Side-chain requirements of a minibinder against a YdhG-like protein

The target is a YdhG-like domain-containing protein from Sphingomonadales, and the chain shown may be a single domain of it. The binder is a helical miniprotein of 63 residues. All structures and outcomes below are computed predictions, and none has been measured in an assay.

Target sequence: MQRNPKVDAYIARQADFAQPILKHVRDLAHDALPDGEEVLKWGMPYFTVNGKNAVGMAAFKEHASVMVCSTVTAGGGMGNFGKLTAIDELPGDEDLMQQFRDSAVAVQSPKTSKPKPKAALDTPSDLANAIDSTAGARAVFDGFTDAQRRDYIDWITSAKREATREKRVAQAAEWIGEGKRRNWKYENC

Starting binder: NPTDAQAIFDEVFAELSAKDPGYTKEEFESNKQVRMNMELAAEMDRDEAFRMIRELLKDLIAQ

Folding the sequences together gives this model.
């Protein structure tokens, strides 16, 4: 894999703690993906095979992140391995390189199978009670997709104060009774 | 305070949908790269996060 001067410059401008981490990840990506390419995308380094992102990395003020693109999940946060401050927080080199090779293979594959459904969401008891107490809301809520139910549940469970949660539960029951999704105001913008 | 990634996404989507109204917010919100970059945006200053999200959505439209 050829070195890209834009990736050299990216690494050189990062904080001192992060530069060794990024150099290490780059070296392993070069070894694991010899026929790959390193590029700067959206201001961050990516390692691609046949134009597909296999590995990504970034550094921030107080941590670095590494993305194994085939397995990184939405909402998972700081890449596959959390907020990195040192090389020893990564898997061992052979394990990490194998994850890079597997990612490169997986990102080439056509997506011909549906993702496995997530496990059924547990509806919080306060939301469930409010739905059961609101005319027509049970039938509407049960007719939602898992994603639509998750949007309401995540909004309610993200409240840190009881008073805020109580308001969200009441508002959710009202909107559900009207046949509305959590983000219904933004769907027609 | 942390960067509000959802507010940046909503602003960028409104800008792009005004020029090219054939896209839905849901098409982008379900995209793995969009979800990952929104998590990263929360770790950036607002202007950097805005440029990143804007570049990402423009690239997805161009595909």
């Amino acid at each position: 894999m050829q070195r890209n001067p834009k990736v050299d410059a990216y690494i050189a401008r990062q904080a001192d703690f992060a530069q060794p981490i990024l150099k290490h990840v780059r070296d392993l990506a070069h070894d694991a993906l010899p026929d790959g390419e390193e590029v700067l995308k959206w201001g961050m380094p990516y390692f691609t095979v046949n134009g597909k992102n296999a590995v990504g990395m970034a550094a921030f003020k107080e941590h670095a992140s590494v993305m194994v693109c085939s397995t990184v999940t939405a909402g998972g946060g700081m890449g596959n391995f959390g907020k990195l401050t040192a090389i020893d927080e990564l898997p061992g080199d052979e394990d990490l390189m194998q994850q890079f090779r597997d990612s490169a293979v997986a990102v080439q594959s056509p997506k011909t199978s549906k993702p496995k459904p997530k496990a059924a969401l547990d509806t919080p008891s306060d939301l469930a009670n409010a739905i059961d107490s609101t005319a027509g809301a049970r039938a509407v809520f049960d007719g939602f997709t898992d994603a639509q139910r998750r949007d309401y549940i995540d909004w309610i469970t993200s409240a840190k104060r009881e008073a805020t949660r109580e308001k969200r539960v009441a508002q959710a029951a009202e909107w559900i009774g009207e046949g509305k999704r959590r983000n219904w105001k933004y769907e027609n913008c | 305070n942390p960067t509000d990634a959802q507010a940046i996404f909503d602003e960028v989507f409104a800008e792009l949908s005004a020029k090219d109204p054939g896209y839905t917010k849901e098409e982008f919100e379900s995209n793995k790269q969009v979800r990952m970059n929104m998590e990263l945006a929360a770790e950036m200053d607002r202007d950097e996060a805005f440029r990143m999200i804007r570049e990402l959505l423009k690239d997805l439209i161009a595909q």

The starting site combines strand residues of the target (Met44, Tyr46, Met67) with loops bearing Trp42, Phe60, Val72 and Gly77. The binder meets this largely nonpolar surface with its third and fourth helices. Each trial mutates the template, meaning the best design so far, and is judged against it.

Trial 1. Swapping in M52Y/L56F/D59E is predicted to leave the binder much weaker. In the template's fourth helix, Met52 lies against target Trp42 and Met44, Leu56 rests on that tryptophan, and Asp59 hydrogen-bonds to it. The variant cannot be placed reliably. Two added rings and a longer acid may crowd the tryptophan, although their effects cannot be separated. The template is retained.

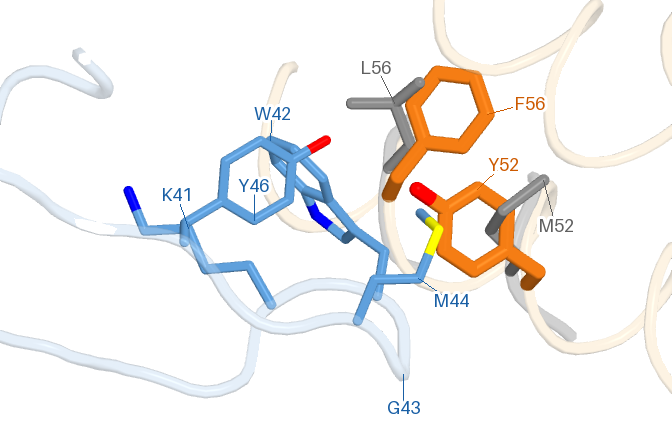
M52Y and L56F on the template's pose near target Trp42 and Met44, with old side chains gray, new ones orange and target residues blue. Dashes in these pictures mark polar contacts in a single prediction; the text follows the consensus of the predictions, so the two can differ.

Trial 2. Were the binder to take on M36F/E39A/L40F, the expected result would be a loss of binding. These third-helix positions originally touch target Met67 and Val72, Gly75 and Gly77, and Met44 and Phe60, respectively. The variant docks differently: Phe36 lies along target Asn53 to Gly56 and Met67 to Cys69, Ala39 meets Met67, and Phe40 trades Phe60 for neighbors including Tyr46 and Ala58. The rings find broad contact, but apparently in a less favorable arrangement, and the variant is dropped.

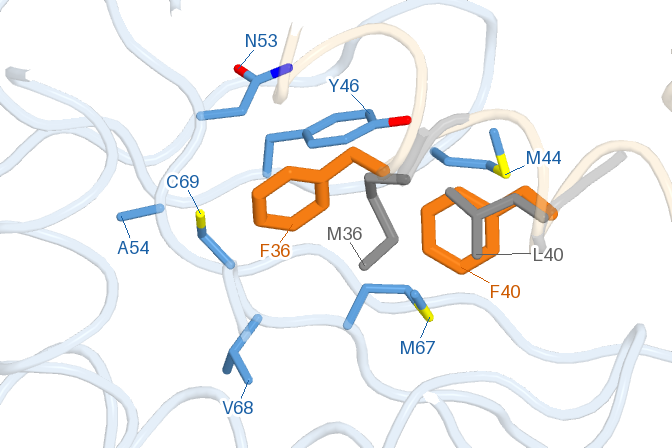
M36F and L40F in the new pose, with target Met44, Tyr46, Asn53 and Met67.

Trial 3. In silico, the K25R/N37L/L56F variant's affinity falls far below the template's. Binder Lys25 has no persistent partner, Asn37 only grazes target Trp42, Met44 and Tyr46, and Leu56 sits on Trp42. No dependable pose emerges after mutation. The recurrence of L56F casts suspicion on a ring at this position without establishing it as the cause. The template stands.

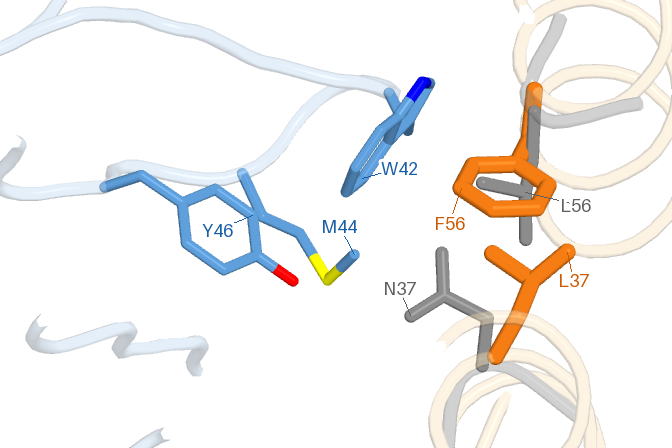
L56F and N37L on the template's pose, beside target Trp42, Met44 and Tyr46.

Trial 4. Relative to the template, E55I/L56Y probably binds far worse. Binder Glu55 brushes target Trp42 and Gly43, next to the contact made by Leu56, and the variant again lacks a credible pose. A ring at 56 may be too bulky, while the β-branched isoleucine is also less suited to a helix than glutamate. Neither is kept.

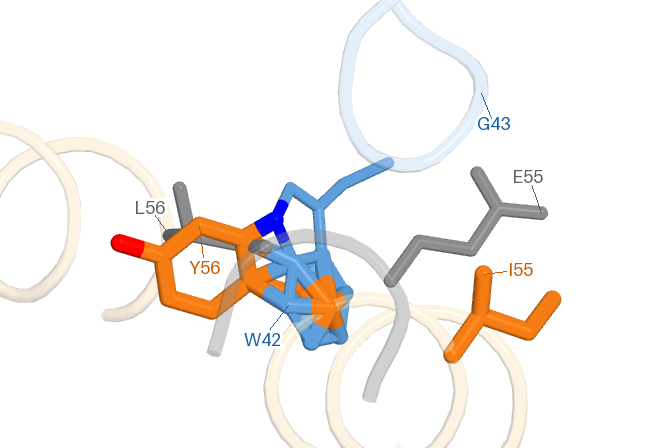
E55I and L56Y, with target Trp42 and Gly43.

Trial 5. The predicted consequence of Q33M/E39L is weakened binding. Binder Met33 still touches target Trp42 and Tyr46, but cannot reproduce the glutamine's hydrogen bond to the tyrosine. Leu39 keeps target Gly77 and releases Gly75. As the pose shifts, binder Met52 also leaves target Met44. In this setting the added nonpolar surface seems not to repay these losses, so the template is unchanged.

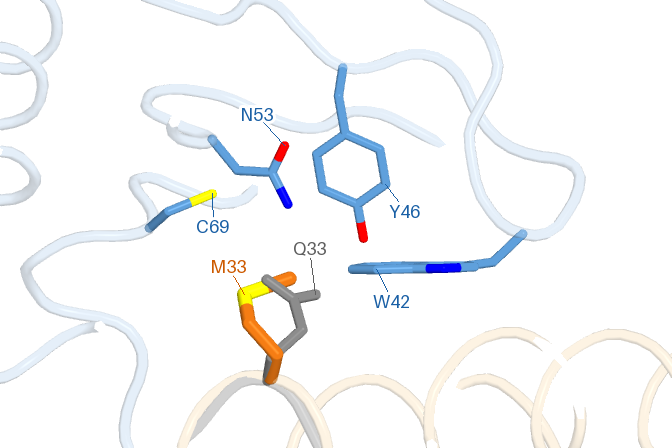
Q33M in the new pose, with target Trp42 and Tyr46.

Trial 6. K32E/Q33R/E39R, within the binding region, is modelled as strongly disfavoring binding. Reversing the charge of binder Lys32 should relieve repulsion from target Lys111. However, the arginines replace Gln33, which bonds to target Tyr46, and Glu39, which lies on Gly75 and Gly77. Long cations may suit these uncharged surfaces poorly, but no reliable complex is available to show it. The set is discarded.

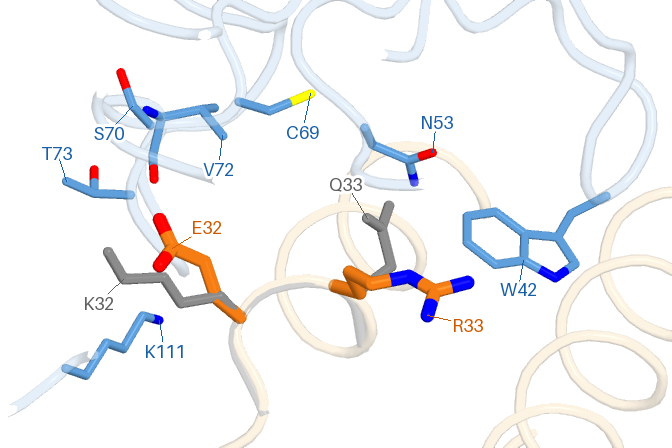
K32E and Q33R on the template's pose, with target Trp42, Val72 and Lys111.

Trial 7. Swapping in Q33M/N37M/L40F is expected to make the binder stronger. Phe40 keeps the leucine's partners, target Met44 and Phe60, and extends to Ser65, Met67 and Met78. Met37 settles on target Trp42 and Met44, which the asparagine only skimmed. In the shifted pose, Met33 retains Trp42 and exchanges Tyr46 for Tyr186 and Cys189 in the target's C-terminal loop. Flexible methionines and a flat ring plausibly fill this aromatic, methionine-rich surface more completely. Since Q33M and L40F each appeared in a poorer variant, and N37M is not tested alone, the credit belongs to the combination, which becomes the template.

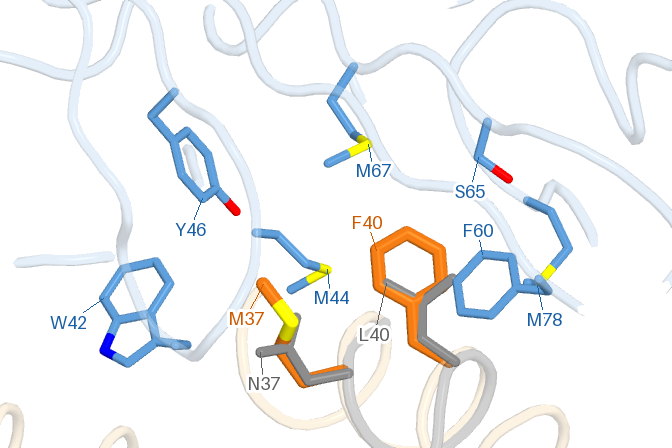
L40F and N37M in the new pose, with target Trp42, Met44, Phe60, Met67 and Met78.

Trial 8. Were the binder to take on M36R/Q63L, the computed result would be an improvement in binding. Arg36 preserves the methionine's packing on target Met67 and Val72 and adds a hydrogen bond to the backbone of Asn188. Arginine can serve both purposes because its polar tip sits on an aliphatic stem. At the binder's terminus, Leu63 lies on target Gly179 to Arg181, whereas the glutamine touched Lys185. Binder Asn31 and Met33 also gain hydrogen bonds to the backbone of target Tyr186 and Glu187, respectively, suggesting a firmer hold on the C-terminal loop. Both mutations are carried forward.

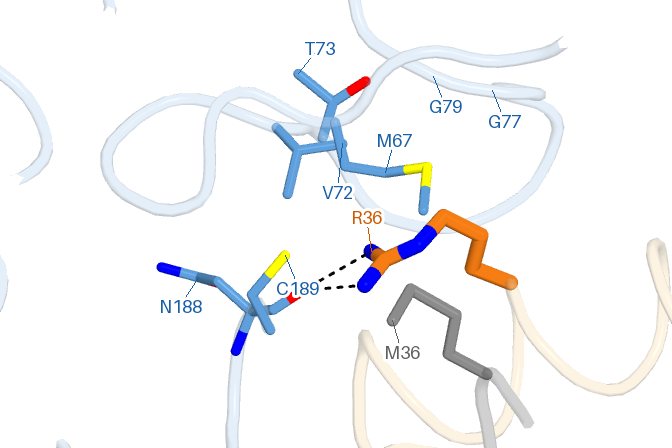
M36R, with target Met67, Val72, Asn188 and Cys189.

Trial 9. In silico, the D20Y/F28L/E39L/L63Q variant's affinity improves on the template's. Tyr20 finds no lasting partner, but removes an acid close to target Glu178. Leu28 takes over the phenylalanine's contact with target Trp184, and Leu39 rests on Gly77, which the glutamate by now only grazed. The restored Gln63 scarcely reaches target Lys180, so the leucine there appears dispensable. Binder Lys32 loses target Ala74, and Arg36 loses Val72. Relief of charge repulsion and closer packing on the glycine loop may outweigh these losses, though neither is isolated. This variant is the new template.

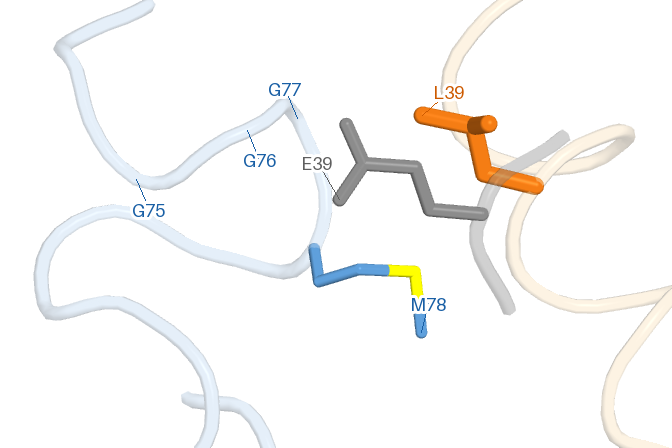
E39L, with target Gly75, Gly76, Gly77 and Met78.

Trial 10. Relative to the template, N31P/R36M/F40N/L56F probably binds much less well. Pro31 loses the asparagine's bond to target Tyr186 and most of its contact with Trp184. Met36 gives up target Met67 and Asn188 for Ala74, while Asn40 retains only Phe60. Phe56 does fit against target Trp42 and Tyr186 in the shifted pose, so a ring there is not strictly excluded. Binder Met33 also loses its backbone bond, and the damage seems to involve both the nonpolar patch and the C-terminal loop. The template is kept.

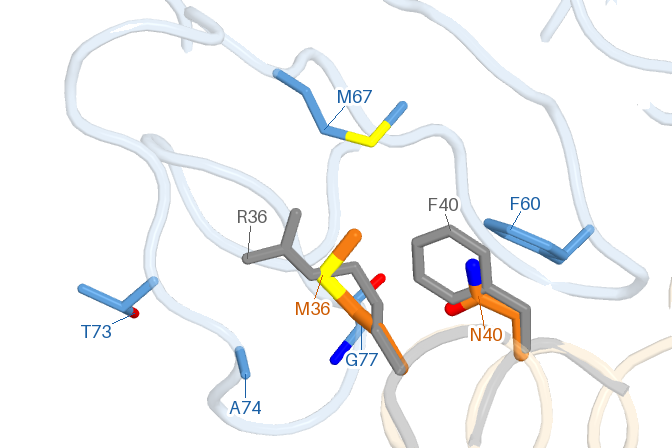
R36M and F40N in the new pose, with target Phe60, Met67 and Ala74.

Trial 11. The modelled consequence of R36M/F40N/L60I is greatly weakened binding. Met36 touches target Met67 and Gly77 but cannot bond to Asn188 as the arginine does. The small, polar Asn40 reaches target Phe60 and Gly77, leaving the methionines that the ring covered. Ile60 holds target Tyr186 but not Trp184, and the bonds from binder Asn31 and Met33 disappear. The mutations shared with trial 10 are a likely source of harm, and none of this set is adopted.

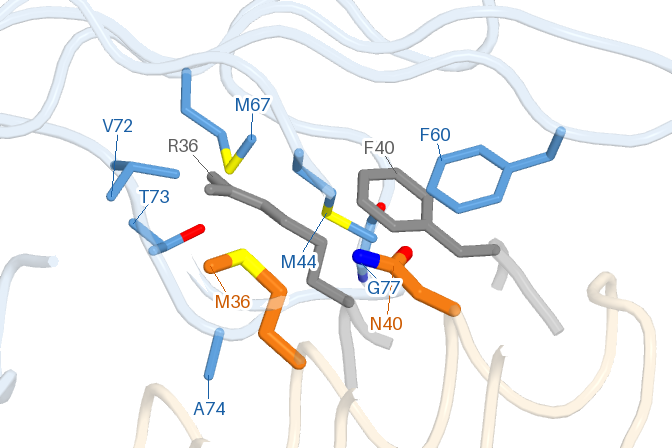
R36M and F40N, with target Met44, Phe60, Met67 and Gly77.

Trial 12. M33W/R36K/L60Y at the interface is predicted to disfavor binding heavily. Trp33 keeps target Trp42, Tyr186 and Cys189, but loses Glu187, including the backbone bond, and Asn188. Lys36 merely brushes target Gly77, so positive charge alone does not appear to replace arginine. Tyr60, Tyr23 and Leu28 of the binder all leave target Trp184 as the pose moves. The larger rings may displace the binder from this loop, and the template remains.

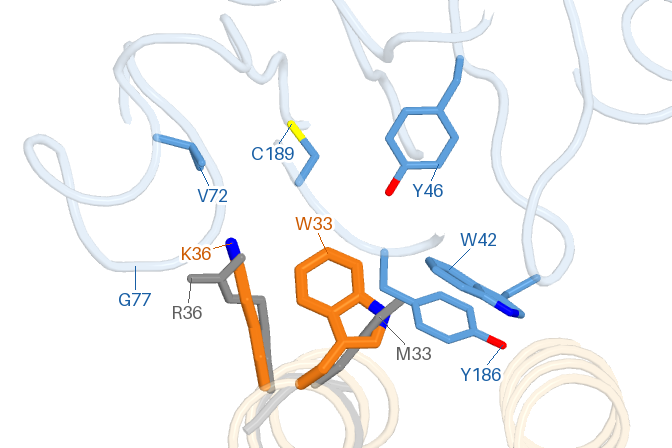
M33W and R36K in the new pose, with target Trp42, Gly77, Tyr186 and Cys189.

Trial 13. Swapping in Y23Q/E43Q is expected to leave a far weaker binder. In a binder loop, Tyr23 lies against target Trp175 and Trp184, whereas the glutamine only skims Trp155 and Arg168. Gln43 stays on target Phe60 and gains a hydrogen bond to His63. Binder Leu28 and Asn31, however, both lose Trp184. Removal of the tyrosine is the likelier cause, since its ring may seat this whole segment among the tryptophans. The variant is set aside.

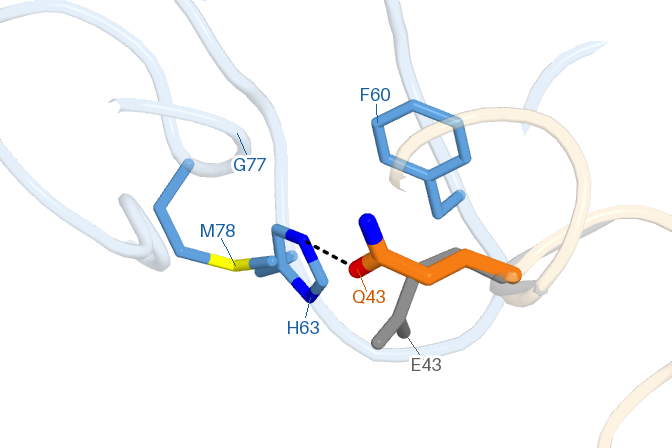
E43Q in the new pose, with target Phe60 and His63.

Trial 14. Were the binder to take on R36I/M52D/D59V, the predicted result would be a large loss of binding. Isoleucine and valine lack the polar groups with which Arg36 and Asp59 bond to target Asn188 and Trp42. Aspartate puts a charge where Met52 covers target Trp42 and Met44. Any of these could be costly, and the variant has no trustworthy pose from which to apportion blame. It is not retained.

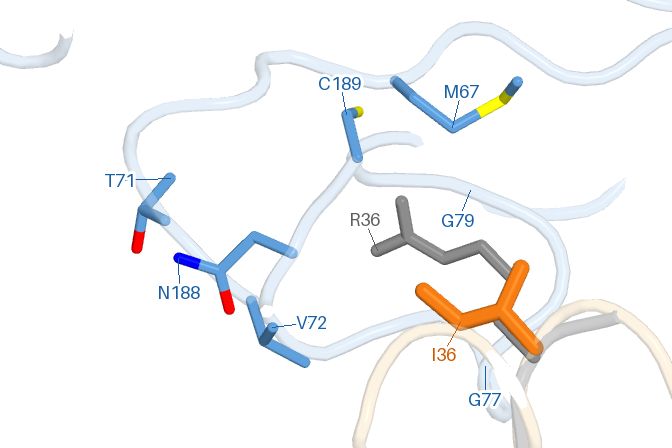
R36I on the template's pose, with target Met67, Val72 and Asn188.

Trial 15. In silico, the E27D/R36Y variant's affinity declines steeply. Binder Glu27, in the second helix, packs against and hydrogen-bonds to target Trp155, but the shorter aspartate has no stable partner here. Tyr36 lies on target Met67 and Val72 and bonds to the backbone of Gly79 instead of Asn188. The pose shifts, and binder Tyr23, Leu28 and Asn31 come away from target Trp184. The new bond seems a poor exchange for this region, and the template holds.

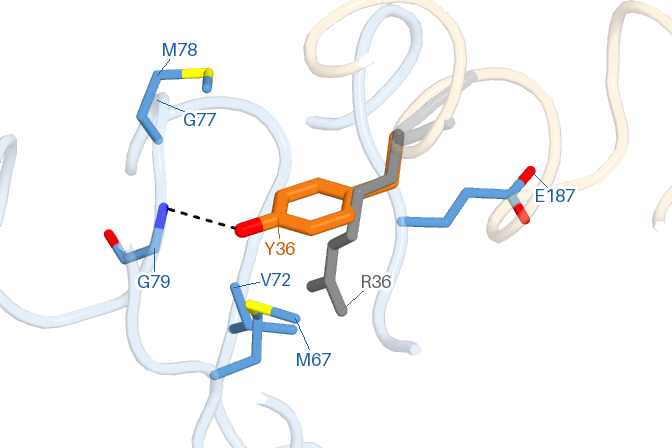
R36Y in the new pose, with target Met67, Val72 and Gly79.

Trial 16. Relative to the template, E26V/L28G/D59S probably binds far worse. Binder Glu26 hardly touches target Lys167, but Leu28 rests on Trp184, and Asp59 bonds to Trp42 while lying against Tyr186. Glycine removes a packing side chain and, like valine, may destabilize the second helix, while serine may be too short for the bond. These remain conjectures because no convincing pose is found. The mutations are dropped.

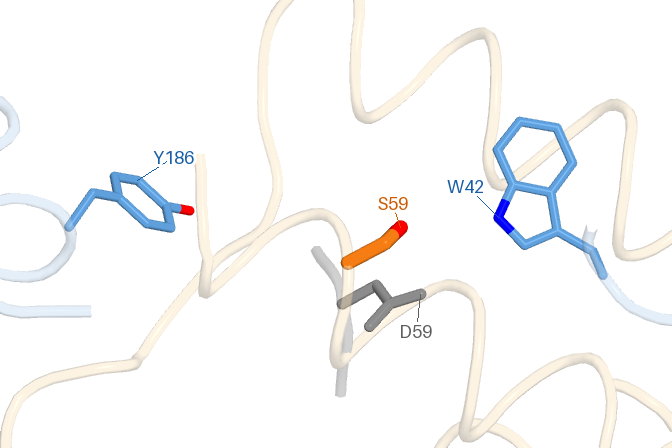
D59S, with target Trp42 and Tyr186.

Trial 17. The computed consequence of Y23I/E27D/E55W/L60I is much weaker binding. Asp27 keeps the bond to target Trp155 this time and adds salt bridges to Arg168 and Arg182, so the shorter acid can reach. Trp55 contacts target Trp42, as the glutamate did. Yet Ile23 holds only target Trp175, Ile60 leaves both Trp184 and Tyr186, and binder Met33 loses its backbone bond. Salt bridges apparently do not compensate for reduced packing around Trp184, and the template is preserved.

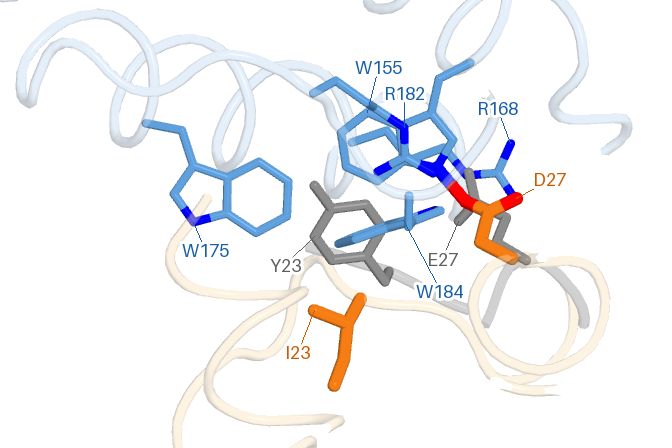
E27D and Y23I in the new pose, with target Trp155, Arg168, Trp175, Arg182 and Trp184.

Trial 18. Y23K/E27G/F40H/L60M, within the binding region, is predicted to disfavor binding. Lys23 abandons target Trp175 and Trp184, and Gly27 loses Trp155. His40 keeps target Met44, Phe60 and Met78 but not Ser65 or Met67. Met60 preserves the leucine's contacts with target Trp184 and Tyr186, although binder Asp59 leaves the latter. The decline is milder than with other changes at 23, perhaps because 40 and 60 keep much of their packing. The template is unchanged.

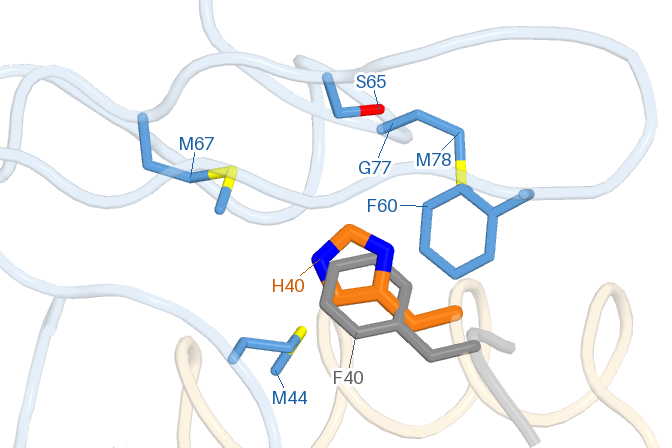
F40H, with target Met44, Phe60, Ser65, Met67 and Met78.

The best design is that of trial 9, which differs from the start by D20Y/F28L/Q33M/M36R/N37M/E39L/L40F. It is predicted to bind far better than the starting design, and its interface is modelled with confidence.

Final binder: NPTDAQAIFDEVFAELSAKYPGYTKEELESNKMVRRMMLFAAEMDRDEAFRMIRELLKDLIAQ

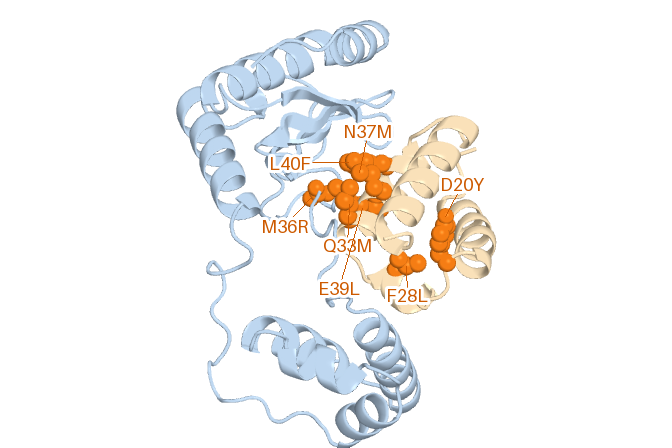
The final complex, with the target pale blue, the binder pale orange and side chains that differ from the start as orange spheres.

The predictions favor a binder that covers both the target's nonpolar patch and its C-terminal region. On the patch, they favor phenylalanine at binder position 40 against target Met44, Phe60, Met67 and Met78, with leucine at 39 on Gly77. Around target Trp42, they favor methionines at 33, 37 and 52, leucine at 56 and a hydrogen-bonding aspartate at 59. Binder Arg36 spans the two regions, and with Asn31 and the backbone of Met33 it bonds to the main chain of target Tyr186 to Asn188. Target Trp184 is best enclosed by tyrosine at 23 and leucines at 28 and 60, with an acid at 27 bonding to Trp155.

The same predictions argue against rings at 56, polar residues at 40, isoleucine at 60, replacement of Tyr23 or Arg36, and an acid near target Glu178. Because every trial combines mutations, these preferences are inferred from sets of changes. The most consistent is to avoid gaining a local contact at the expense of packing on target Trp184 or hydrogen bonds to the loop that follows it.